The binder covered a surface of a universal stress protein from Comamonadaceae made up of the edge of a β-sheet, a neighboring helix, the N-terminus and nearby loops. An 80-residue minibinder, it paired its first strand with the target's sheet and laid a helix against the target's helix and N-terminus.

Target sequence: MYQRIIVPVDGSQTSNQALATALGLARESGGRVRLVHVVEEMAYLTGYDQFGGYAGDLQKIMRETGAGILASGVATAREAGVEAEEVLYDNLGERLPEVVADEARRWNADLIVVGTHGRRGVGRILMGSGAEQIVRMAPVPVLVIRSPRADAGEAAKT

Starting binder sequence: QPINSYYDLYFIPGGETPAYAYQDKDGNIVLEIEDPNGKIKIYTFPLDANSEDSEKTLLKILKEAQKRIDEFIAEEEAAQ

The two are predicted to dock like this:
Amino acid sequence: MYQRIIVPVDGSQTSNQALATALGLARESGGRVRLVHVVEEMAYLTGYDQFGGYAGDLQKIMRETGAGILASGVATAREAGVEAEEVLYDNLGERLPEVVADEARRWNADLIVVGTHGRRGVGRILMGSGAEQIVRMAPVPVLVIRSPRADAGEAAKT
Amino acid sequence: QPINSYYDLYFIPGGETPAYAYQDKDGNIVLEIEDPNGKIKIYTFPLDANSEDSEKTLLKILKEAQKRIDEFIAEEEAAQ
């Protein structure tokens, strides 16, 4: 159980913390991870809002950034002794929650681990639209990692 | 070394019964499961190891939470 873990990554501290947690779980379970990156919808919209001609250039930059994020995540997984796969989604109309749900089905995932800045509010997490939609659409359990605090020091020394 | 982190866990295998876990002020792990009618069932798991690896503890909690959710779903299906 919990041997095929999907981790959406975007290079943020919260997604990196989610990845670290997923790698620890996979190491304990003897499992593996699949890192998923989707070029954000905003990259396409922003390109068209201002000048109508730069969407291709921005998408290329975001695709290259996403490939770097995935490569860094795979390297981190390798350092942790966990097998990792990666996939980049860079087409218009491919939205993170739908992609993650489809990947969970195709790759036969048994857990999704995603990060968020949300607080625990009225008995459950209130999240940004991406994480909330992932939870709604997921065909498998979702572990949501809240960042406890972005301390500059070593909080683990306590 | 155990680390204390706050996390939410959703066990929604295509359903409407969200569940989440968090650490309370006493250091216990609390699992809350909401049924389709909005009623909340609460389970508390005491931490039983002072030096246990946080990932090992989290894996144990996830397995217990999944078991409780599977039992809950089976009860809902039997009631139909």

All structures and binding changes came from computational modelling of the interface, and none was measured. Each candidate was made from and compared with the parent sequence, meaning the best design up to that point.

The first candidate carried Q66M in the binder's helix, where the glutamine lay against target M1 and hydrogen-bonded to target Y2. The predicted effect was neutral, and the parent sequence was kept. Methionine still touched M1 but lost the hydrogen bond, while binder N4 gained contact with target P148. The bond therefore appeared dispensable.

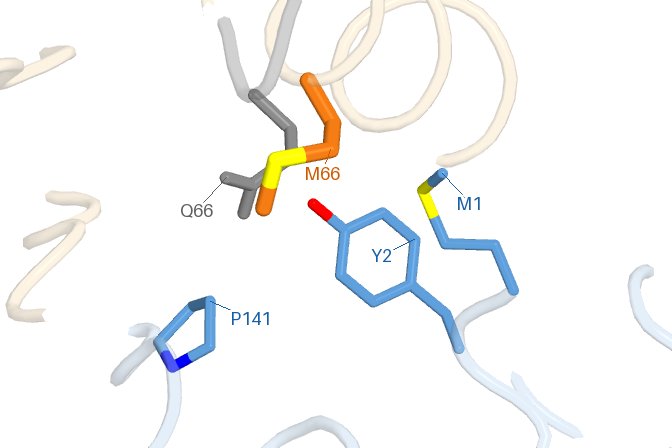
Q66M beside target M1, Y2 and P141, with the old side chain in gray, the new one in orange and target residues in blue. The close-ups each come from a single predicted structure, whose polar contacts are dashed; the text goes by what most predictions agree on, which may be fewer bonds.

L62Q replaced a helix leucine that nestled against target Y2, L25 and L143 and made a backbone hydrogen bond to Y2. The calculation strongly disfavored it. No reliable binding arrangement emerged, probably because a polar amide is costly to bury among hydrophobic side chains.

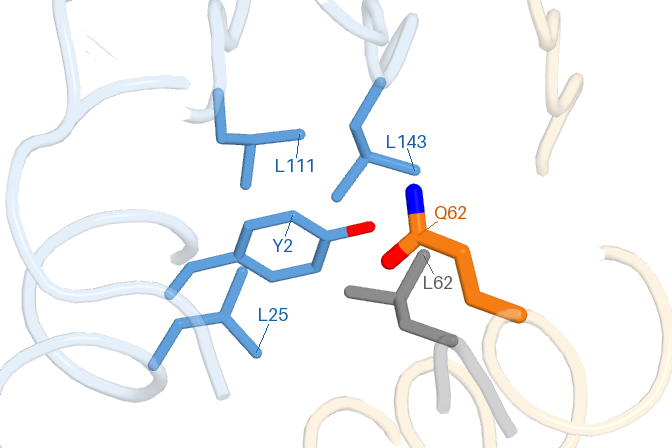
L62Q with target Y2, L25, L111 and L143.

Another candidate changed the same leucine through L62P and added Y22F in the second strand, where the tyrosine grazed target R120. Predicted affinity decreased sharply, and the binder could not be placed with confidence. Proline lacks a backbone NH and may have distorted the helix, although its effect was not separated from that of Y22F.

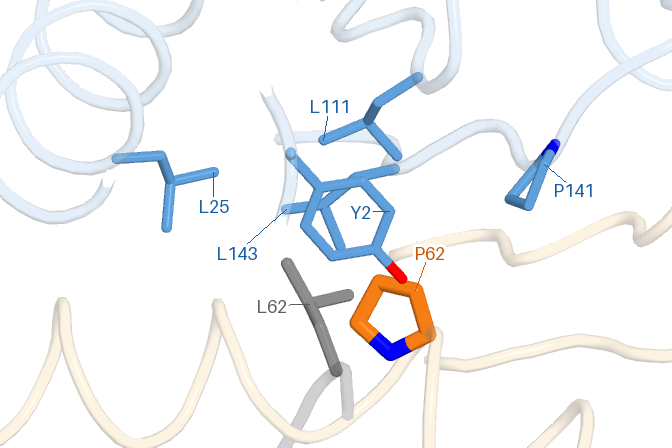
L62P with target Y2, L25, L111, P141 and L143.

P13I altered a binder loop residue that had no consistent contact with the target. It was predicted to be harmless but offered no gain and was not retained. Isoleucine did not engage the target either, which may explain the indifference. Elsewhere, binder Y7 lost contact with target L143.

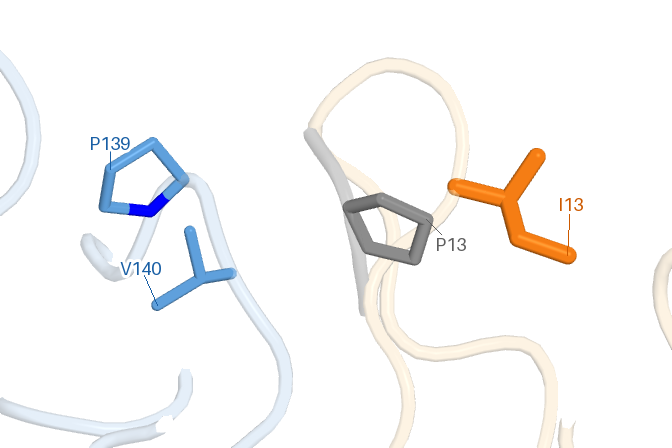
P13I near target P139 and V140.

In the binder's helix, L58Y replaced a leucine resting on target L25. This candidate was expected to be a much weaker binder. Its position on the target was uncertain, but a plausible reading was that the space suited a compact aliphatic group and could not accommodate a phenol ring.

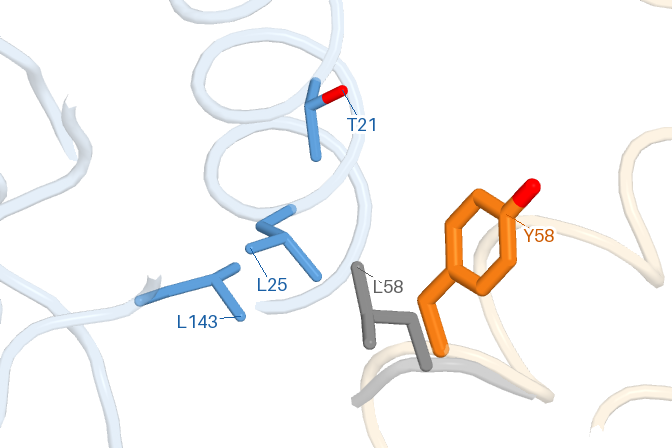
L58Y with target T21, L25 and L143.

Y10P and Y20L were tried together. Binder Y10 touched target M127, V135 and V144 and paired its backbone with V142, while binder Y20 lay against target R120 and R124 and hydrogen-bonded to R120. The predicted effect was strongly negative, with no dependable model of the complex. Proline probably disrupted strand pairing, though the loss of either aromatic ring could also have mattered.

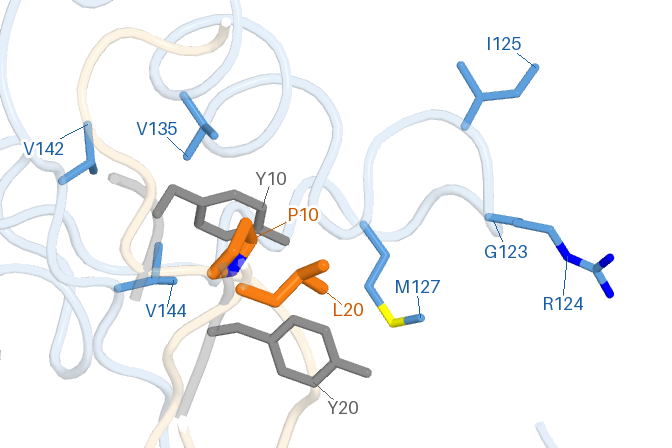
Y10P and Y20L with target R124, M127, V135, V142 and V144.

I12V shortened a first-strand residue that brushed target V135, A138 and P139, and the accompanying L62Y enlarged the leucine facing target Y2, L25 and L143. The pair was predicted to be very harmful and gave no trustworthy placement. I12V was not tested alone, but all the candidates altering position 62 were consistent with a site closely fitted to leucine.

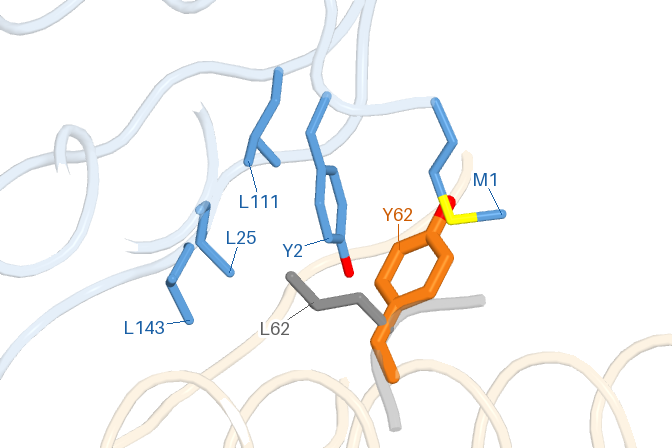
L62Y with target M1, Y2, L25, L111 and L143.

D53N and E55Y removed two acidic groups from the binder. Loop residue D53 sat near the similarly charged target E28, and helix residue E55 lay against target G24. Predicted affinity increased greatly, and this candidate became the parent sequence.

Y55 covered target T21 as well as G24, whereas N53 made no lasting contact. The binder also shifted: the backbone of its D8 switched from target V144 to R146, its Y10 paired with V144 and left V135, and its L9 reached I145. Glycine leaves an open patch on a helix that a ring can cover, which likely favored tyrosine. Reduced charge repulsion may have contributed too.

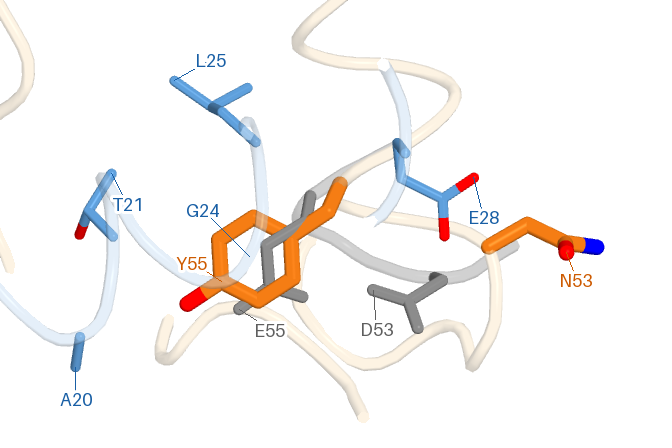
E55Y and D53N with target A20, T21, G24, L25 and E28.

On this new background, K56I and L59F changed two helix residues. The lysine had touched target E28, and the leucine had fitted among target Y2, L25, E28 and S29. The combination was heavily disfavored by the calculation, which found no convincing bound arrangement. Phenylalanine may have crowded its site, or isoleucine may have been a poor neighbor for the acidic E28.

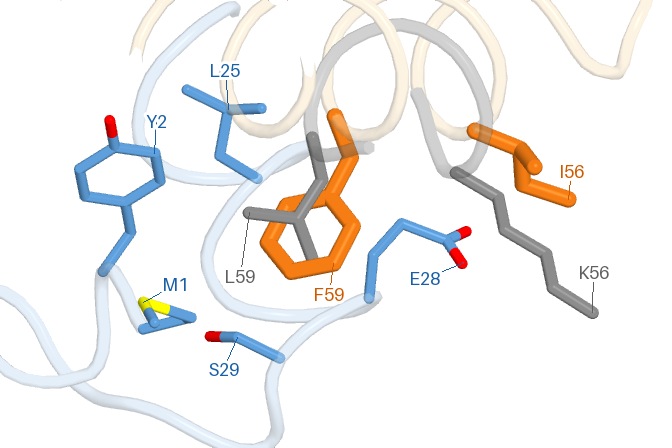
L59F and K56I with target Y2, L25, E28 and S29.

Farther along the helix came K63I and Q66I, where the lysine lay against target M1 and Y2 and the glutamine skimmed target Y2 and P141. A large decrease in predicted affinity followed, and the new contacts could not be established. Two β-branched residues could have destabilized the helix, and losing the long lysine could have loosened its hold on the target's N-terminus.

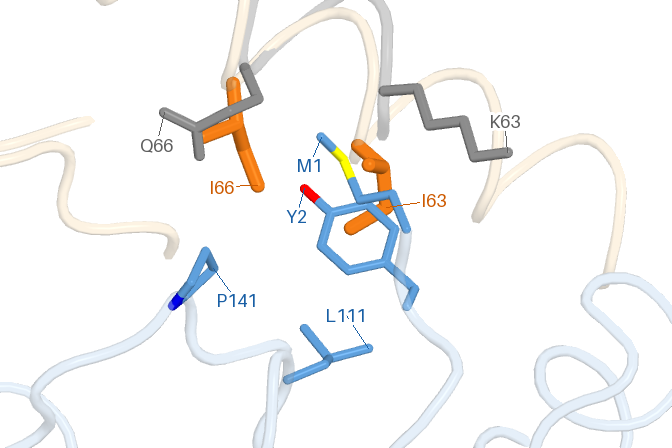
K63I and Q66I, overlaid on the parent's pose, with target M1, Y2, L111 and P141.

Q1H changed the binder's first residue, which made only glancing contact with target R27. The candidate was expected to be a weaker binder and was set aside. Histidine had no persistent partner on the target, and so small a change in contacts did not explain the result.

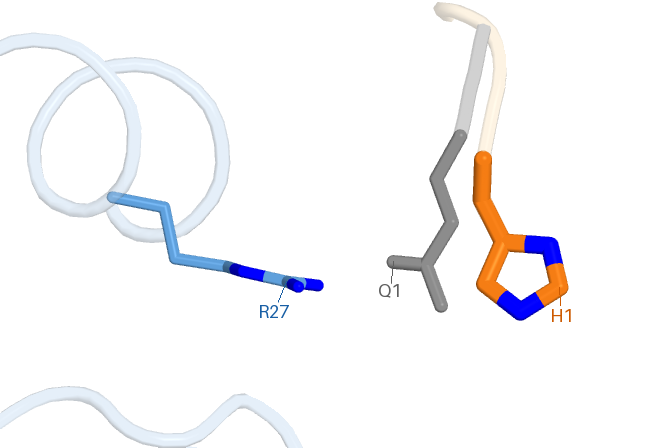
Q1H near target R27.

Y55F removed just the hydroxyl from the binder ring covering target T21 and G24. It was predicted to be highly harmful. Phenylalanine kept both contacts, but elsewhere binder Y20 lost its hydrogen bonds to the backbone of target G123 and R124. The hydroxyl thus mattered in the model, perhaps by influencing how the whole binder sat, although the local contacts did not show why.

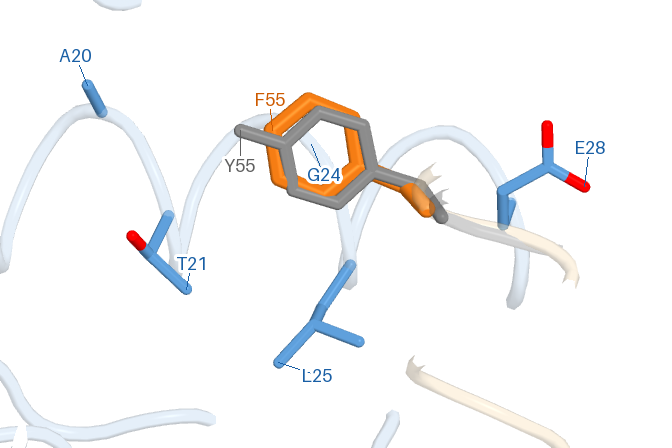
Y55F with target A20, T21, G24, L25 and E28.

Y6N replaced a loop tyrosine that leaned on target P148, while N53D restored aspartate at a position with no stable target contact. The predicted effect was positive, and both substitutions entered the parent sequence.

N6 only brushed P148, but binder N4 now touched and hydrogen-bonded to target Q17, and binder Y7 reached target S147. The smaller residue may have let this loop settle closer, though neither substitution was isolated. D53 remained unengaged, which suggested that removing its charge had not been essential to the earlier gain.

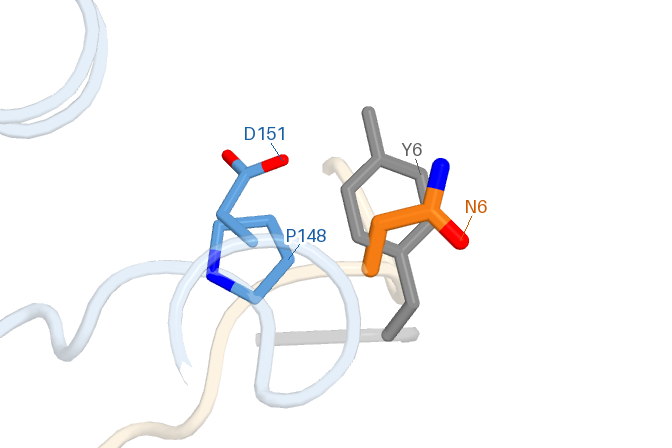
Y6N near target P148 and D151.

G14P lay in the loop after the binder's first strand, where glycine had no regular contact with the target. The calculation favored it, and it was carried forward. Proline rested on target P139, V140 and P141, and binder Q23 gained a backbone hydrogen bond to target R120. The ring probably supplied a nonpolar surface to match this patch while restraining a flexible loop.

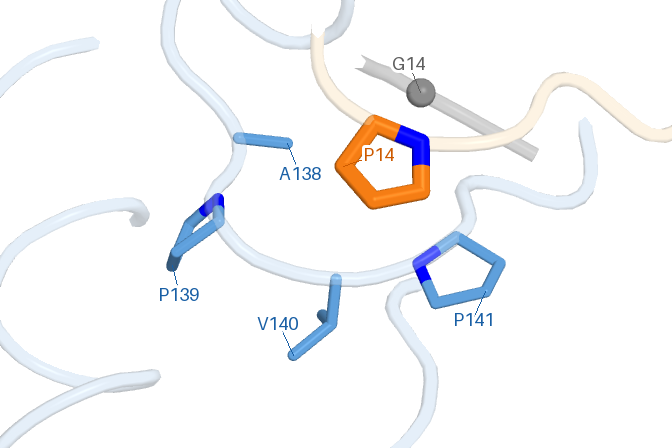
G14P with target A138, P139, V140 and P141.

K56R exchanged one basic residue for another at the helix position touching target E28. Predicted affinity was essentially unchanged, so lysine stayed. Arginine preserved the contact and formed a salt bridge with E28, but the cost of shedding water and fixing a long side chain may have offset the attraction.

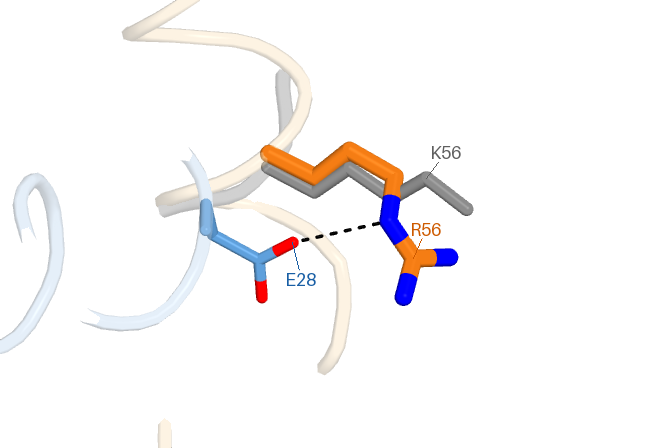
K56R beside target E28.

Y7S and Y20N replaced two binder tyrosines, the first lying against target Q17, I145 and S147 and the second hydrogen-bonded to the backbone of target G123. The calculation neither favored nor disfavored the pair, and the parent sequence stood. Both smaller residues made only faint contacts, and binder N4 lost its hold on Q17. The contacts did not explain this tolerance, although they may have been peripheral to the interface.

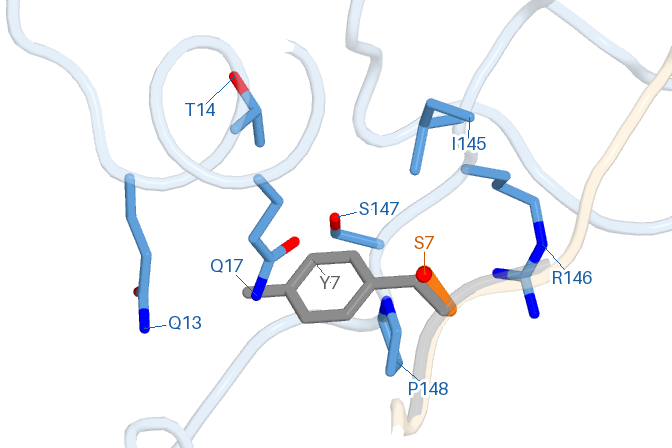
Y7S with target Q17, I145, R146, S147 and P148.

The best design overall differed from the start by Y6N, G14P and E55Y. It had a confidently modelled interface and was expected to be a much stronger binder.

Final binder sequence: QPINSNYDLYFIPPGETPAYAYQDKDGNIVLEIEDPNGKIKIYTFPLDANSEDSYKTLLKILKEAQKRIDEFIAEEEAAQ

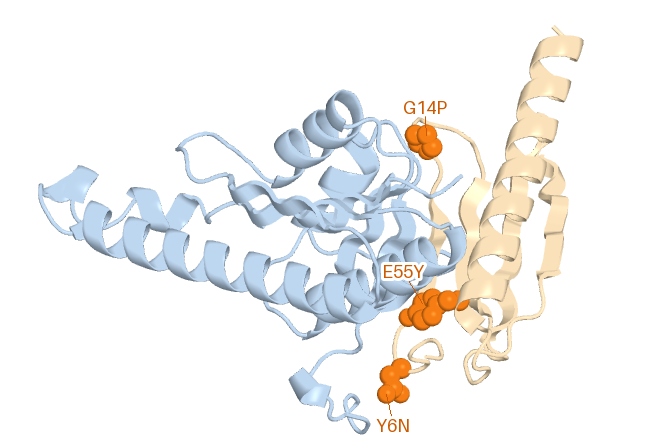
The final complex, with the target in pale blue, the binder in pale orange and side chains that differ from the start as orange spheres.

Taken together, the predictions favored a binder that held both the target's sheet edge and its adjacent helix. Binder D8, Y10 and I12 paired their backbones with target R146, V144 and V142, calling for residues compatible with a strand. On the binder's helix, leucines at 58, 59 and 62 suited the patch around target Y2 and L25, and tyrosine at 55 was much preferred to phenylalanine over target T21 and G24. Either lysine or arginine served at 56, and K63 lay along the target's N-terminus. In the loops, the predictions favored proline at 14 and, alongside D53, asparagine at 6, while positions 7, 13, 20 and 66 tolerated some change.

The predictions argued against polar or bulky replacements for the helix leucines, proline within the paired strand or the helix, and isoleucines at both 63 and 66, though several of these warnings rested on substitutions tested only in pairs.